# Editing an antibody Fv against ribosomal protein bS16

The target is small ribosomal subunit protein bS16 from Candidatus Woesebacteria.

Target sequence: MVTIRLSRYGSKNSLFYRIVVVEKKRKQGGKPLDVIGFWNPTNDQKELKLDKLKSWVEKGASVTKAVEALVQKK

Starting Fv, numbered sequentially along each chain: VH: QVQLQESGPGLVAPSQSLSITCTVSGFSLTTFIVNWVRQPPGKGLEWLGMIWTDGSTDYNSALKSRLSISKDNSKSQVFLKMNSLHTDDTARYYCARYIFYVFDYWGQGTTLTVSS VL: DIVLTQSPASLSASVGETVTITCRASGNVGTQLAWYQQKQGKSPQLLVYSASSLLDGVPSRFSGSGSGTQYSLKINSLQPEDFGSYYCQHDSDDPVTFGGGTKLEIK

Backbone model:
């Protein structure tokens, strides 16, 4: 089962998120299957590789509510 | 495969109401926002409105008094209604999927002619 | 509402030429600017998103650029299939709007 979710990245004092594709069966220590974007909530700076998002969703990846909010305007 | 397909009446008399259905497949209306866009013959694109995943709507302010957008998530259908039609409402009507500030998939459109 | 003004409104060019279409926004839209191609009788198709990111499958002869209020779509070495209409579109904090369009015709 493949999920697209936010993954915290950077230091304690620098809040950054990567938008990652992960396999839910793999619990720990696993690398993401893909990194498709980022979000800096401090300045609401965000990037997304739209073709990667579309490709993973077409393959059956689920999208968390947090990622949904980023890609649907907010 | 993501698809959107519009269906409507084709020809409608002035002052009557329009109802167009957008049937979607390959994605869920609980996850993605759908927009309506029209194009009069030989003219540009005009955004009409959108329906959010939670069912709330936003409309083009110039047309808001005549527009209503709704959906049925279980049937994968989005509905556009427009009242008090004028000949100026003659156009091709599209539904399109919204993602990350853009419209990545469009239906083929359905032509509405408003004529007596 | 933010108004998008495209220039030129129409353009004649020959195969092999390079053309540039511009889109000017009445307010800052940042990187939230897209470009669509519409061939005669067809639906619009997304070419560029986030001002400069090409969708997969779009030929590399297309490029988008710009930020703030000034944006361009450049088409290098025009091909016969590139003729049609082009639209810019934004979705910033204001409602979605499209530019008036640029019709690209064969000379």
């Amino acid at each position: 089962m493949v999920t697209i979710r936010l993954s915290r990245y950077g230091s304690k004092n620098s809040l950054f998120y990567r938008i990652v594709v992960v396999e839910k069966k793999r619990k720990q220590g696993g690398k993401p299957l893909d990194v498709i974007g980022f979000w800096n909530p401090t300045n609401d700076q965000k990037e997304l590789k739209l073709d990667k998002l579309k490709s993973w969703v077409e393959k059956g990846a689920s999208v968390t509510k947090a990622v949904e909010a980023l890609v649907q305007k907010k | 495969q993501v698809q959107l397909q519009e269906s409507g009446p084709g020809l409608v008399a002035p002052s009557q109401s329009l109802s167009i259905t957008c049937t979607v497949s390959g994605f869920s209306l609980t996850t993605f926002i759908v927009n309506w866009v029209r194009q009069p013959p030989g003219k540009g694109l005009e955004w009409l409105g959108m329906i959010w995943t939670d069912g709330s709507t936003d409309y083009n302010s110039a047309l808001k008094s005549r527009l209503s957008i709704s959906k049925d998530n279980s049937k994968s259908q989005v509905f556009l209604k427009m009242n008090s039609l004028h000949t100026d409402d003659t156009a091709r009507y599209y539904c399109a999927r919204y993602i990350f500030y853009v419209f990545d998939y469009w239906g083929q459109g359905t032509t509405l002619t408003v004529s007596s | 509402d933010i108004v998008l003004t495209q220039s030129p409104a129409s353009l004649s060019a020959s195969v092999g030429e390079t053309v540039t279409i511009t889109c000017r926004a009445s307010g800052n839209v940042g990187t939230q600017l897209a470009w669509y191609q519409q061939k005669q009788g067809k639906s619009p198709q997304l070419l560029v998103y986030s001002a400069s990111s090409l969708l997969d499958g779009v030929p590399s002869r297309f490029s988008g650029s710009g930020s703030g209020t000034q944006y361009s779509l450049k088409i290098n070495s025009l091909q016969p299939e590139d003729f049609g209409s082009y639209y810019c579109q934004h979705d910033s904090d204001d409602p979605v709007t499209f530019g008036g369009g640029t019709k690209l015709e064969i000379k």

Every structure and binding effect described here is a computational prediction, not a measurement.

## VH F32I + VH Y98F + VL D56E

VH Phe32 grazes target Gln72, and VH Tyr98 lies against Gln72 and Lys73. VL Asp56 hydrogen-bonds through its backbone to target Asp51, despite their like charges. The candidate is expected to be a weaker binder than the starting design, which stays the parent. Its placement on the target is uncertain, and no single edit can be blamed.

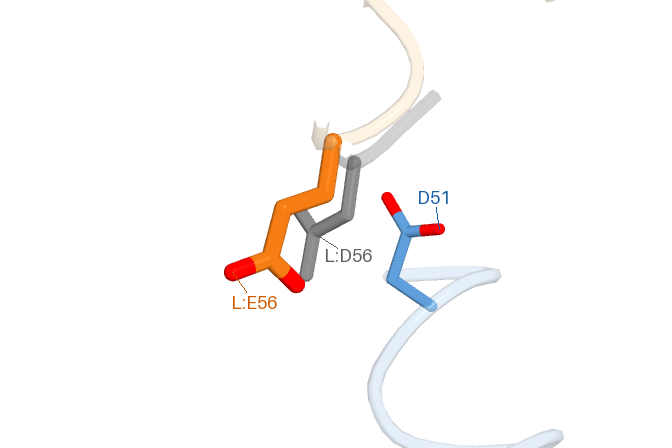
VL D56E beside target Asp51, with the old side chain gray, the new one orange and target residues blue. Only one of the repeated predictions is pictured each time, with dashes for its possible hydrogen bonds; a bond that most other predictions lack is treated as absent in the text.

## VH F100Y

In CDR-H3, VH Phe100 rests on the target strand Lys46–Leu48 and shares a backbone hydrogen bond with Val71. Adding a hydroxyl leaves predicted affinity about level, and the parent stays. Tyrosine keeps Leu48 and Val71 but loses Lys46 and Glu47. Meanwhile VH Val2 reaches target Glu58 and VH Tyr101 bonds to the Leu70 backbone, so gains may offset losses.

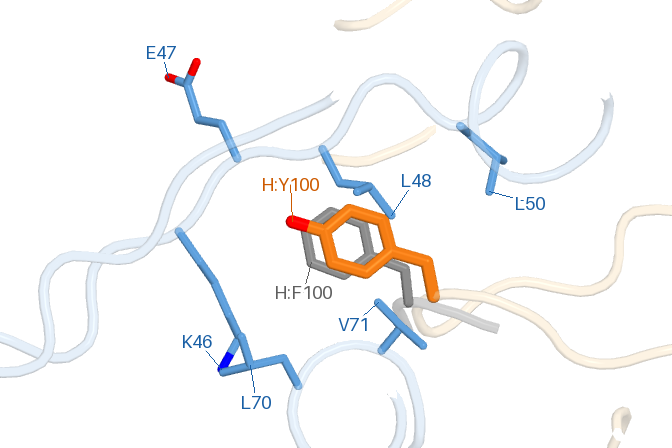
VH F100Y with target Lys46, Glu47, Leu48 and Val71.

## VL L55R

VL Leu55, in CDR-L2, sits against Asp51 on a target helix. With arginine here, predicted affinity decreases, and the edit is dropped. A salt bridge might seem within reach, but the complex cannot be modelled reliably, so the cause is unclear.

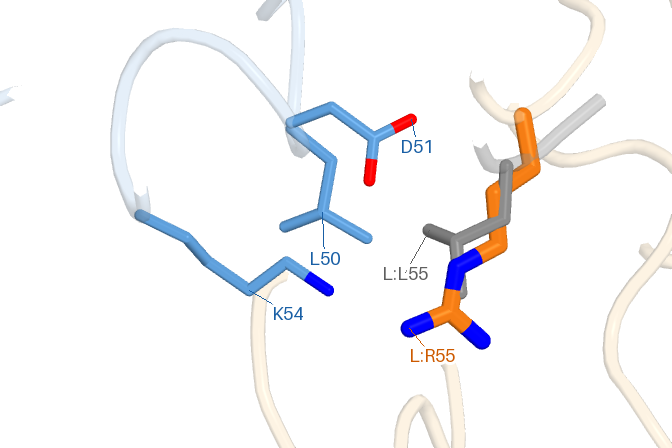
VL L55R near target Leu50, Asp51 and Lys54.

## VH I33N

VH Ile33, in CDR-H1, touches target Gln72 and hydrogen-bonds to it through the VH backbone. The edit is expected to enhance affinity, and the candidate becomes the parent. Asparagine keeps those contacts and adds hydrogen bonds to both the backbone and side chain of Gln72. An amide can donate and accept hydrogen bonds, which probably suits this polar partner better than a hydrocarbon does.

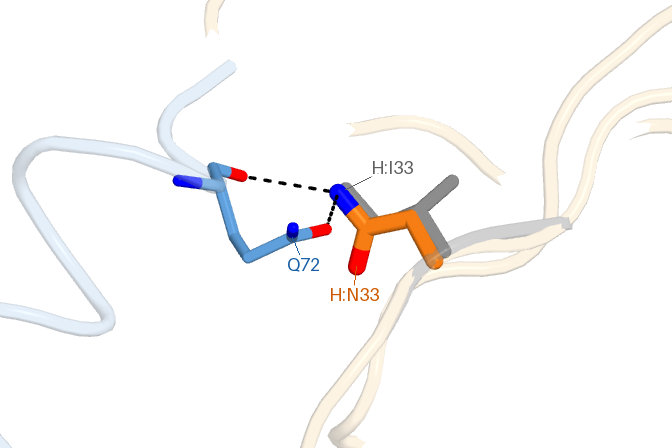
VH I33N beside target Gln72.

## VH W52Y

In the current parent, VH Trp52 of CDR-H2 leans on Lys74, the target's last residue. Predicted affinity increases greatly with tyrosine, which is carried forward. The new ring also lies against Lys74, so the contacts do not explain the size of the gain. A smaller aromatic may simply fit better beside the target's tail.

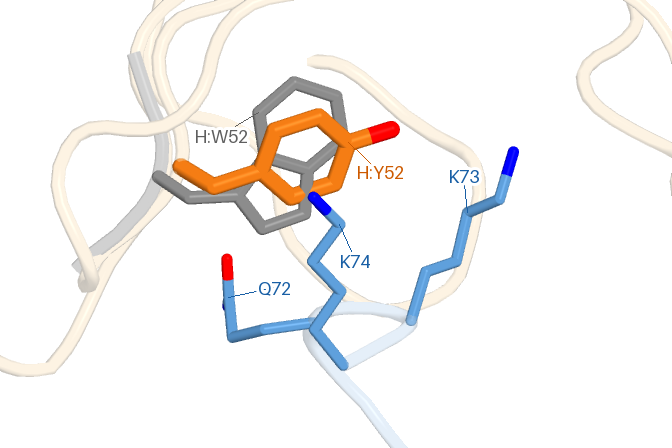
VH W52Y with target Gln72, Lys73 and Lys74.

## VL L55F

This edit puts an aromatic ring where VL Leu55 meets target Asp51. The candidate is inferior by the score and is set aside. Phenylalanine finds no lasting contact, VH Asp104 loses its salt bridge to target Lys54, and VH Thr53 loses a hydrogen bond to Glu68. The rigid ring may shift how the Fv sits.

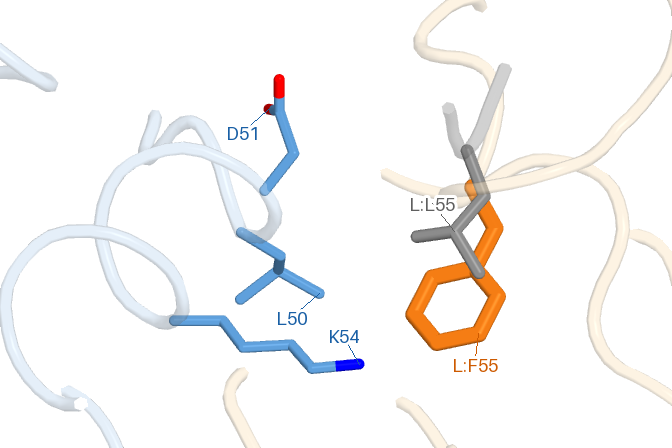
VL L55F near target Leu50, Asp51 and Lys54.

## VH Y52W + VH V102L + VL L55A

VH Tyr52 contacts target Lys74, VH Val102 brushes Leu50, and VL Leu55 contacts Asp51. Together the edits are expected to reduce affinity sharply, and none is kept. No dependable binding arrangement emerges. Undoing the favorable tyrosine edit plausibly contributes, though the other two may also matter.

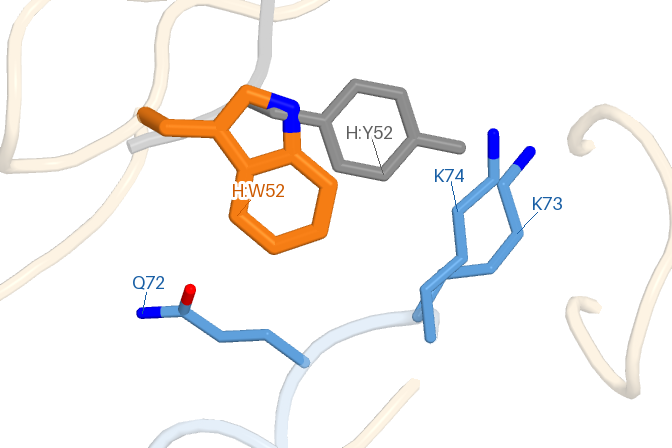
VH Y52W with target Gln72, Lys73 and Lys74.

## VH F100W

VH Phe100 covers target Lys46, Glu47 and Leu48, with its backbone bonded to that of Val71. With tryptophan, predicted affinity is essentially unchanged, so the parent stands. The larger ring keeps these contacts and extends over Leu70 and Val71. This site appears to accept different aromatics without rewarding extra size.

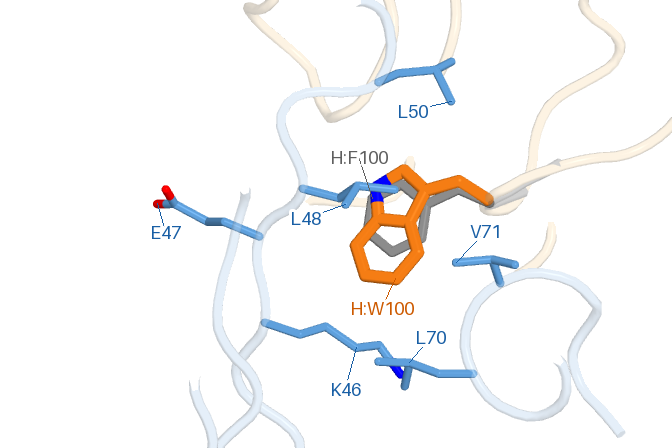
VH F100W with target Lys46, Glu47, Leu48, Leu70 and Val71.

## VH Y98S

VH Tyr98, in CDR-H3, lies along target Gln72 and Lys73, and its backbone hydrogen-bonds to Gln72. The serine candidate is expected to be a much weaker binder and is discarded. Its position on the target is unresolved. Serine retains a hydroxyl but no ring, suggesting that the ring's broad surface supports these long target side chains.

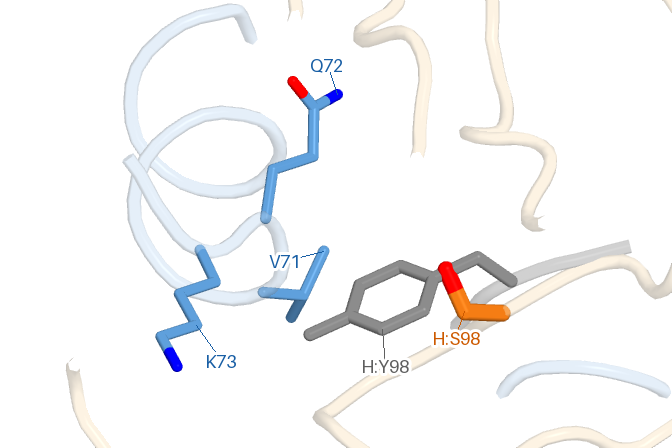
VH Y98S with target Val71, Gln72 and Lys73.

## VH Y101K + VH Y105K + VL L55V

VH Tyr101 touches and hydrogen-bonds to target Lys46. VH Tyr105 rests on Lys54 and bonds to Glu58, while VL Leu55 meets Asp51. Predicted affinity decreases steeply, leaving the parent in place.

VH Lys101 now sits near the positive Lys46, VH Lys105 has no stable partner, and VL Val55 hardly reaches Asp51. VH Arg97 ends up near target Lys54, and contacts from VH Tyr52 and Ser56 to Lys74 and from VH Ile99 to Val71 disappear. Adding positive charge against a lysine-rich surface is a likely cost, although the edits are not separated.

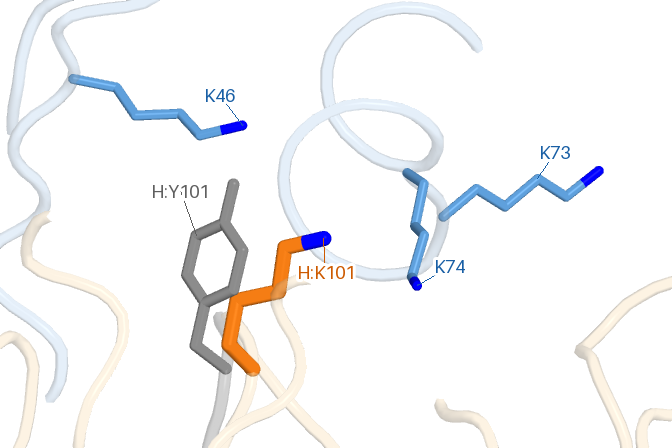
VH Y101K with target Lys46, Lys73 and Lys74.

## VH Y98R

Arginine replaces the VH Tyr98 ring that spans target Gln72 and Lys73. The result is far inferior by the score and is not kept. Arginine touches Lys73 but loses Gln72, including the backbone hydrogen bond. VH Ile99 also slips off target Val71, and VL Asp91 no longer nestles against Lys73. Taken with the serine result, this suggests that neither a small polar residue nor a long charged one can stand in for the ring.

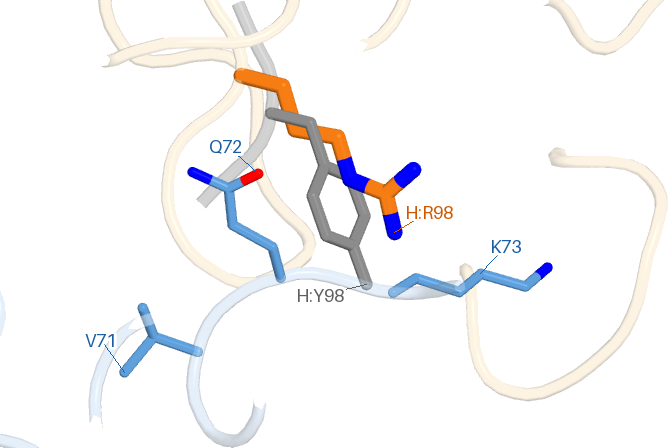
VH Y98R with target Val71, Gln72 and Lys73.

## VH S56H + VH Y101D + VL Y49G

VH Ser56 hydrogen-bonds to target Lys74, and VH Tyr101 to Lys46. VL Tyr49, a framework residue, lies against target Leu50 and bonds to its backbone. This combination is expected to reduce affinity greatly, so the parent remains. VH Asp101 forms a salt bridge with Lys46, but VH His56 only skims Lys74 and VL Gly49 makes no steady contact. The new charge pair apparently cannot repay the lost rings and hydrogen bonds.

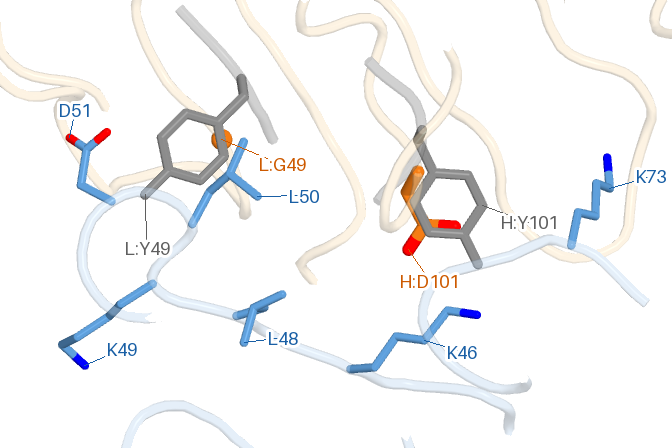
VL Y49G and VH Y101D with target Lys46, Leu50 and neighboring residues.

## VH T31K + VH F32Y + VH F100W

In CDR-H1, VH Thr31 lightly touches target Glu68 and Gln72, and VH Phe32 grazes Gln72. VH Phe100 occupies the site between the Lys46–Leu48 strand and Val71. The candidate is expected to be a stronger binder and becomes the parent with all three edits.

VH Lys31 forms a salt bridge with target Glu68, VH Tyr32 brushes Val57 and Gln72, and VH Trp100 again spreads onto Leu70 and Val71. The gain comes despite VH Arg97 approaching target Lys54 and the loss of hydrogen bonds from VH Thr53 to Glu68 and VH Tyr105 to Glu58. Since F100W alone changes little, the salt bridge is a plausible contributor, but it is never tested alone.

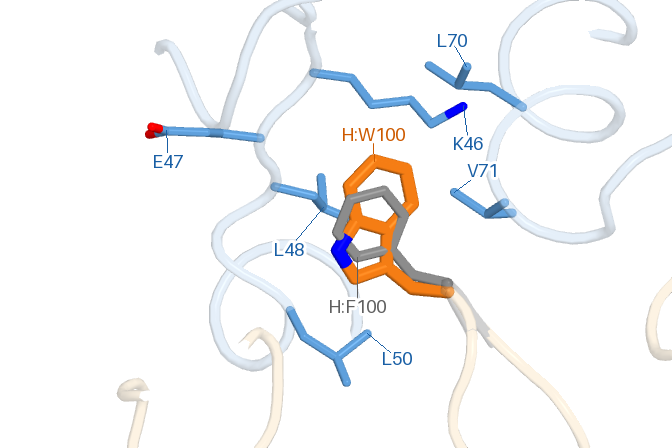
VH F100W with target Lys46, Glu47, Leu48, Leu70 and Val71.

## VH Y52N + VH Y101F + VL Y49F

VH Tyr52 lies against target Lys74. VH Tyr101 now touches Lys73 as well as bonding to Lys46, and VL Tyr49 bonds to the Leu50 backbone. Predicted affinity decreases, and the edits are dropped. The phenylalanines still touch Lys46 and Leu50 but lack the hydroxyls needed for those bonds. VH Asn52 only just reaches the target's tail, and VH Ser56 loses its bond to Lys74. Any of these losses could contribute.

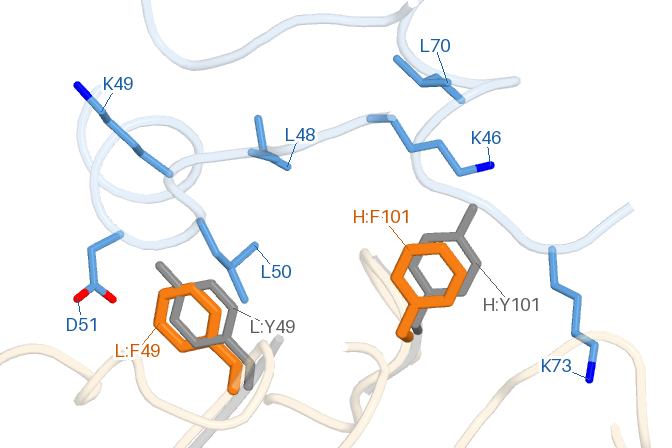
VL Y49F and VH Y101F with target Lys46, Leu50 and Lys73.

## VL Y49R

VL Tyr49 offers target Leu50 both a ring to rest on and a hydrogen bond to its backbone. Arginine is expected to make a far weaker binder and is not adopted. It still touches Leu50 but bonds to the Leu48 backbone instead. Elsewhere, VH Asn33 loses a bond to target Gln72, and VH Tyr101 leaves Lys73. A flexible, charged side chain may anchor this spot less precisely, with effects across the interface.

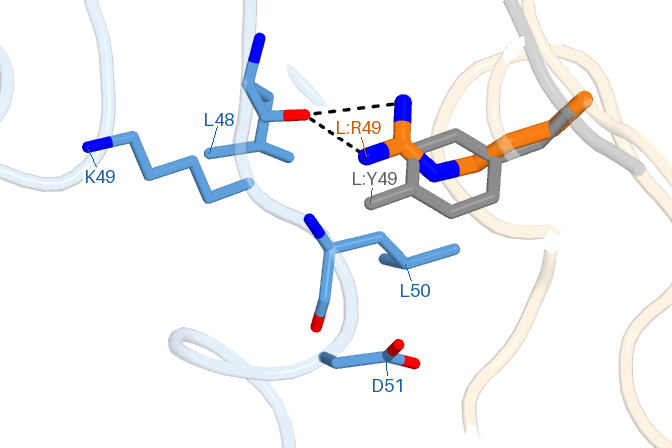
VL Y49R with target Leu48, Lys49, Leu50 and Asp51.

## VH Y32L + VH D54N + VL L54N

All three residues make only glancing contact: VH Tyr32 with target Val57 and Gln72, VH Asp54 with Lys74, and VL Leu54 with Asp51. By the score the candidate is markedly inferior, and the parent is retained.

VH Leu32 settles against Gln72, VH Asn54 has no consistent partner, and VL Asn54 remains peripheral. VH Tyr101 gains a bond to the target Leu70 backbone, but the salt bridge from VH Lys31 to Glu68 and the contact from VH Ile99 to Val71 are lost. Marginal residues may help position their neighbors.

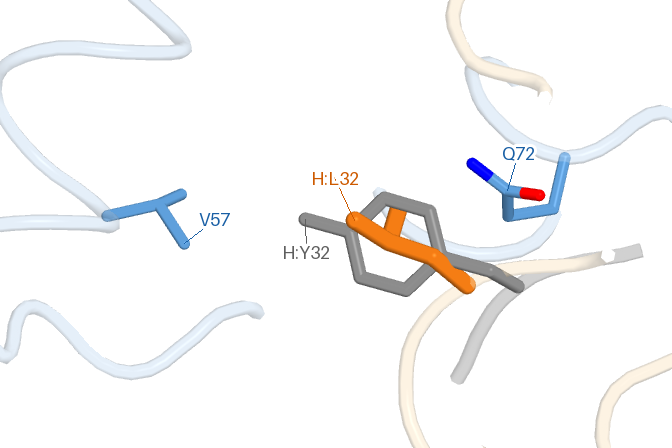
VH Y32L with target Val57 and Gln72.

## VH Y101D + VL L54F + VL D56P

VH Tyr101 bonds to target Lys46 and touches Lys73. VL Leu54 skims target Asp51, to which VL Asp56 makes a backbone hydrogen bond. These edits are expected to reduce affinity and are not carried forward.

This time VH Asp101 finds no stable partner, and VL Phe54 stays marginal. VL Pro56 touches Asp51 and removes the like-charge pairing, but has no backbone NH to donate. VL Tyr49 gains a bond to Asp51 and VH Tyr32 closes on target Gln72, while VH Asn33 loses a bond to Gln72. The lost hydrogen bonds and ring may outweigh the gains.

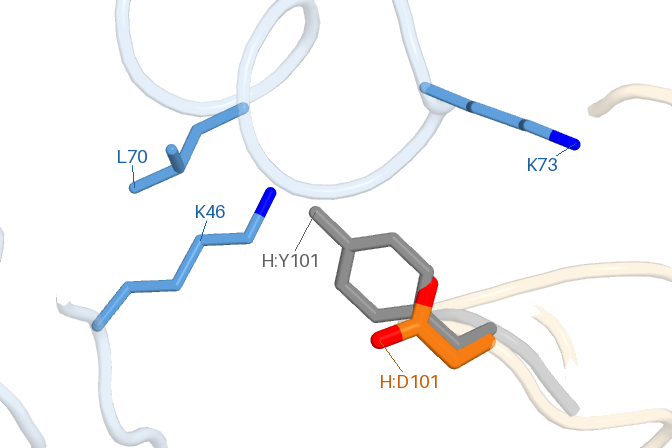
VH Y101D with target Lys46, Leu70 and Lys73.

## The resulting Fv

The best design carries VH T31K + F32Y + I33N + W52Y + F100W, with VL unchanged. It is expected to be a much stronger binder than the starting Fv, and its interface is modelled with confidence.

Final sequence: VH: QVQLQESGPGLVAPSQSLSITCTVSGFSLTKYNVNWVRQPPGKGLEWLGMIYTDGSTDYNSALKSRLSISKDNSKSQVFLKMNSLHTDDTARYYCARYIWYVFDYWGQGTTLTVSS VL: DIVLTQSPASLSASVGETVTITCRASGNVGTQLAWYQQKQGKSPQLLVYSASSLLDGVPSRFSGSGSGTQYSLKINSLQPEDFGSYYCQHDSDDPVTFGGGTKLEIK

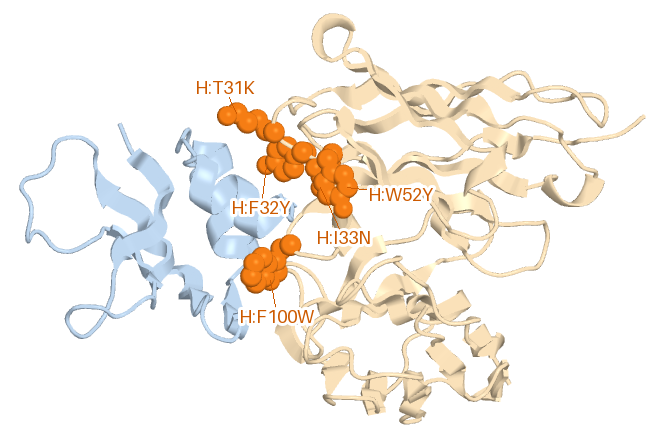
The whole final complex, with the target pale blue, the binder pale orange and side chains that differ from the start as orange spheres.

## What the predictions favor against bS16

At the target's Gln72–Lys74 end, the predictions favor an amide at VH 33 and tyrosines at VH 52 and VH 98, each supported by single edits. VH Ser56 and VL Asp91 supply polar partners for target Lys74 and Lys73. VH Lys31 pairs with target Glu68, though its benefit is seen only alongside other edits.

CDR-H3 covers the hydrophobic center, with VH Ile99 against target Leu50, Leu53 and Val71. Phenylalanine, tyrosine and tryptophan serve about equally at VH 100, all keeping the backbone bond to Val71. Around this center, the predictions favor retaining VL Tyr49 at target Leu50 and VL Leu55 at Asp51. Combined edits also point to keeping VH Tyr101 at Lys46, and VH Asp104 supplies a salt bridge to Lys54.

The edits to avoid are those that trade interface tyrosines for small or charged residues, put arginine or phenylalanine at VL 55, or place positive charge beside the target's lysines. On this surface, the predictions mostly favor neutral side chains that combine close packing with hydrogen bonding.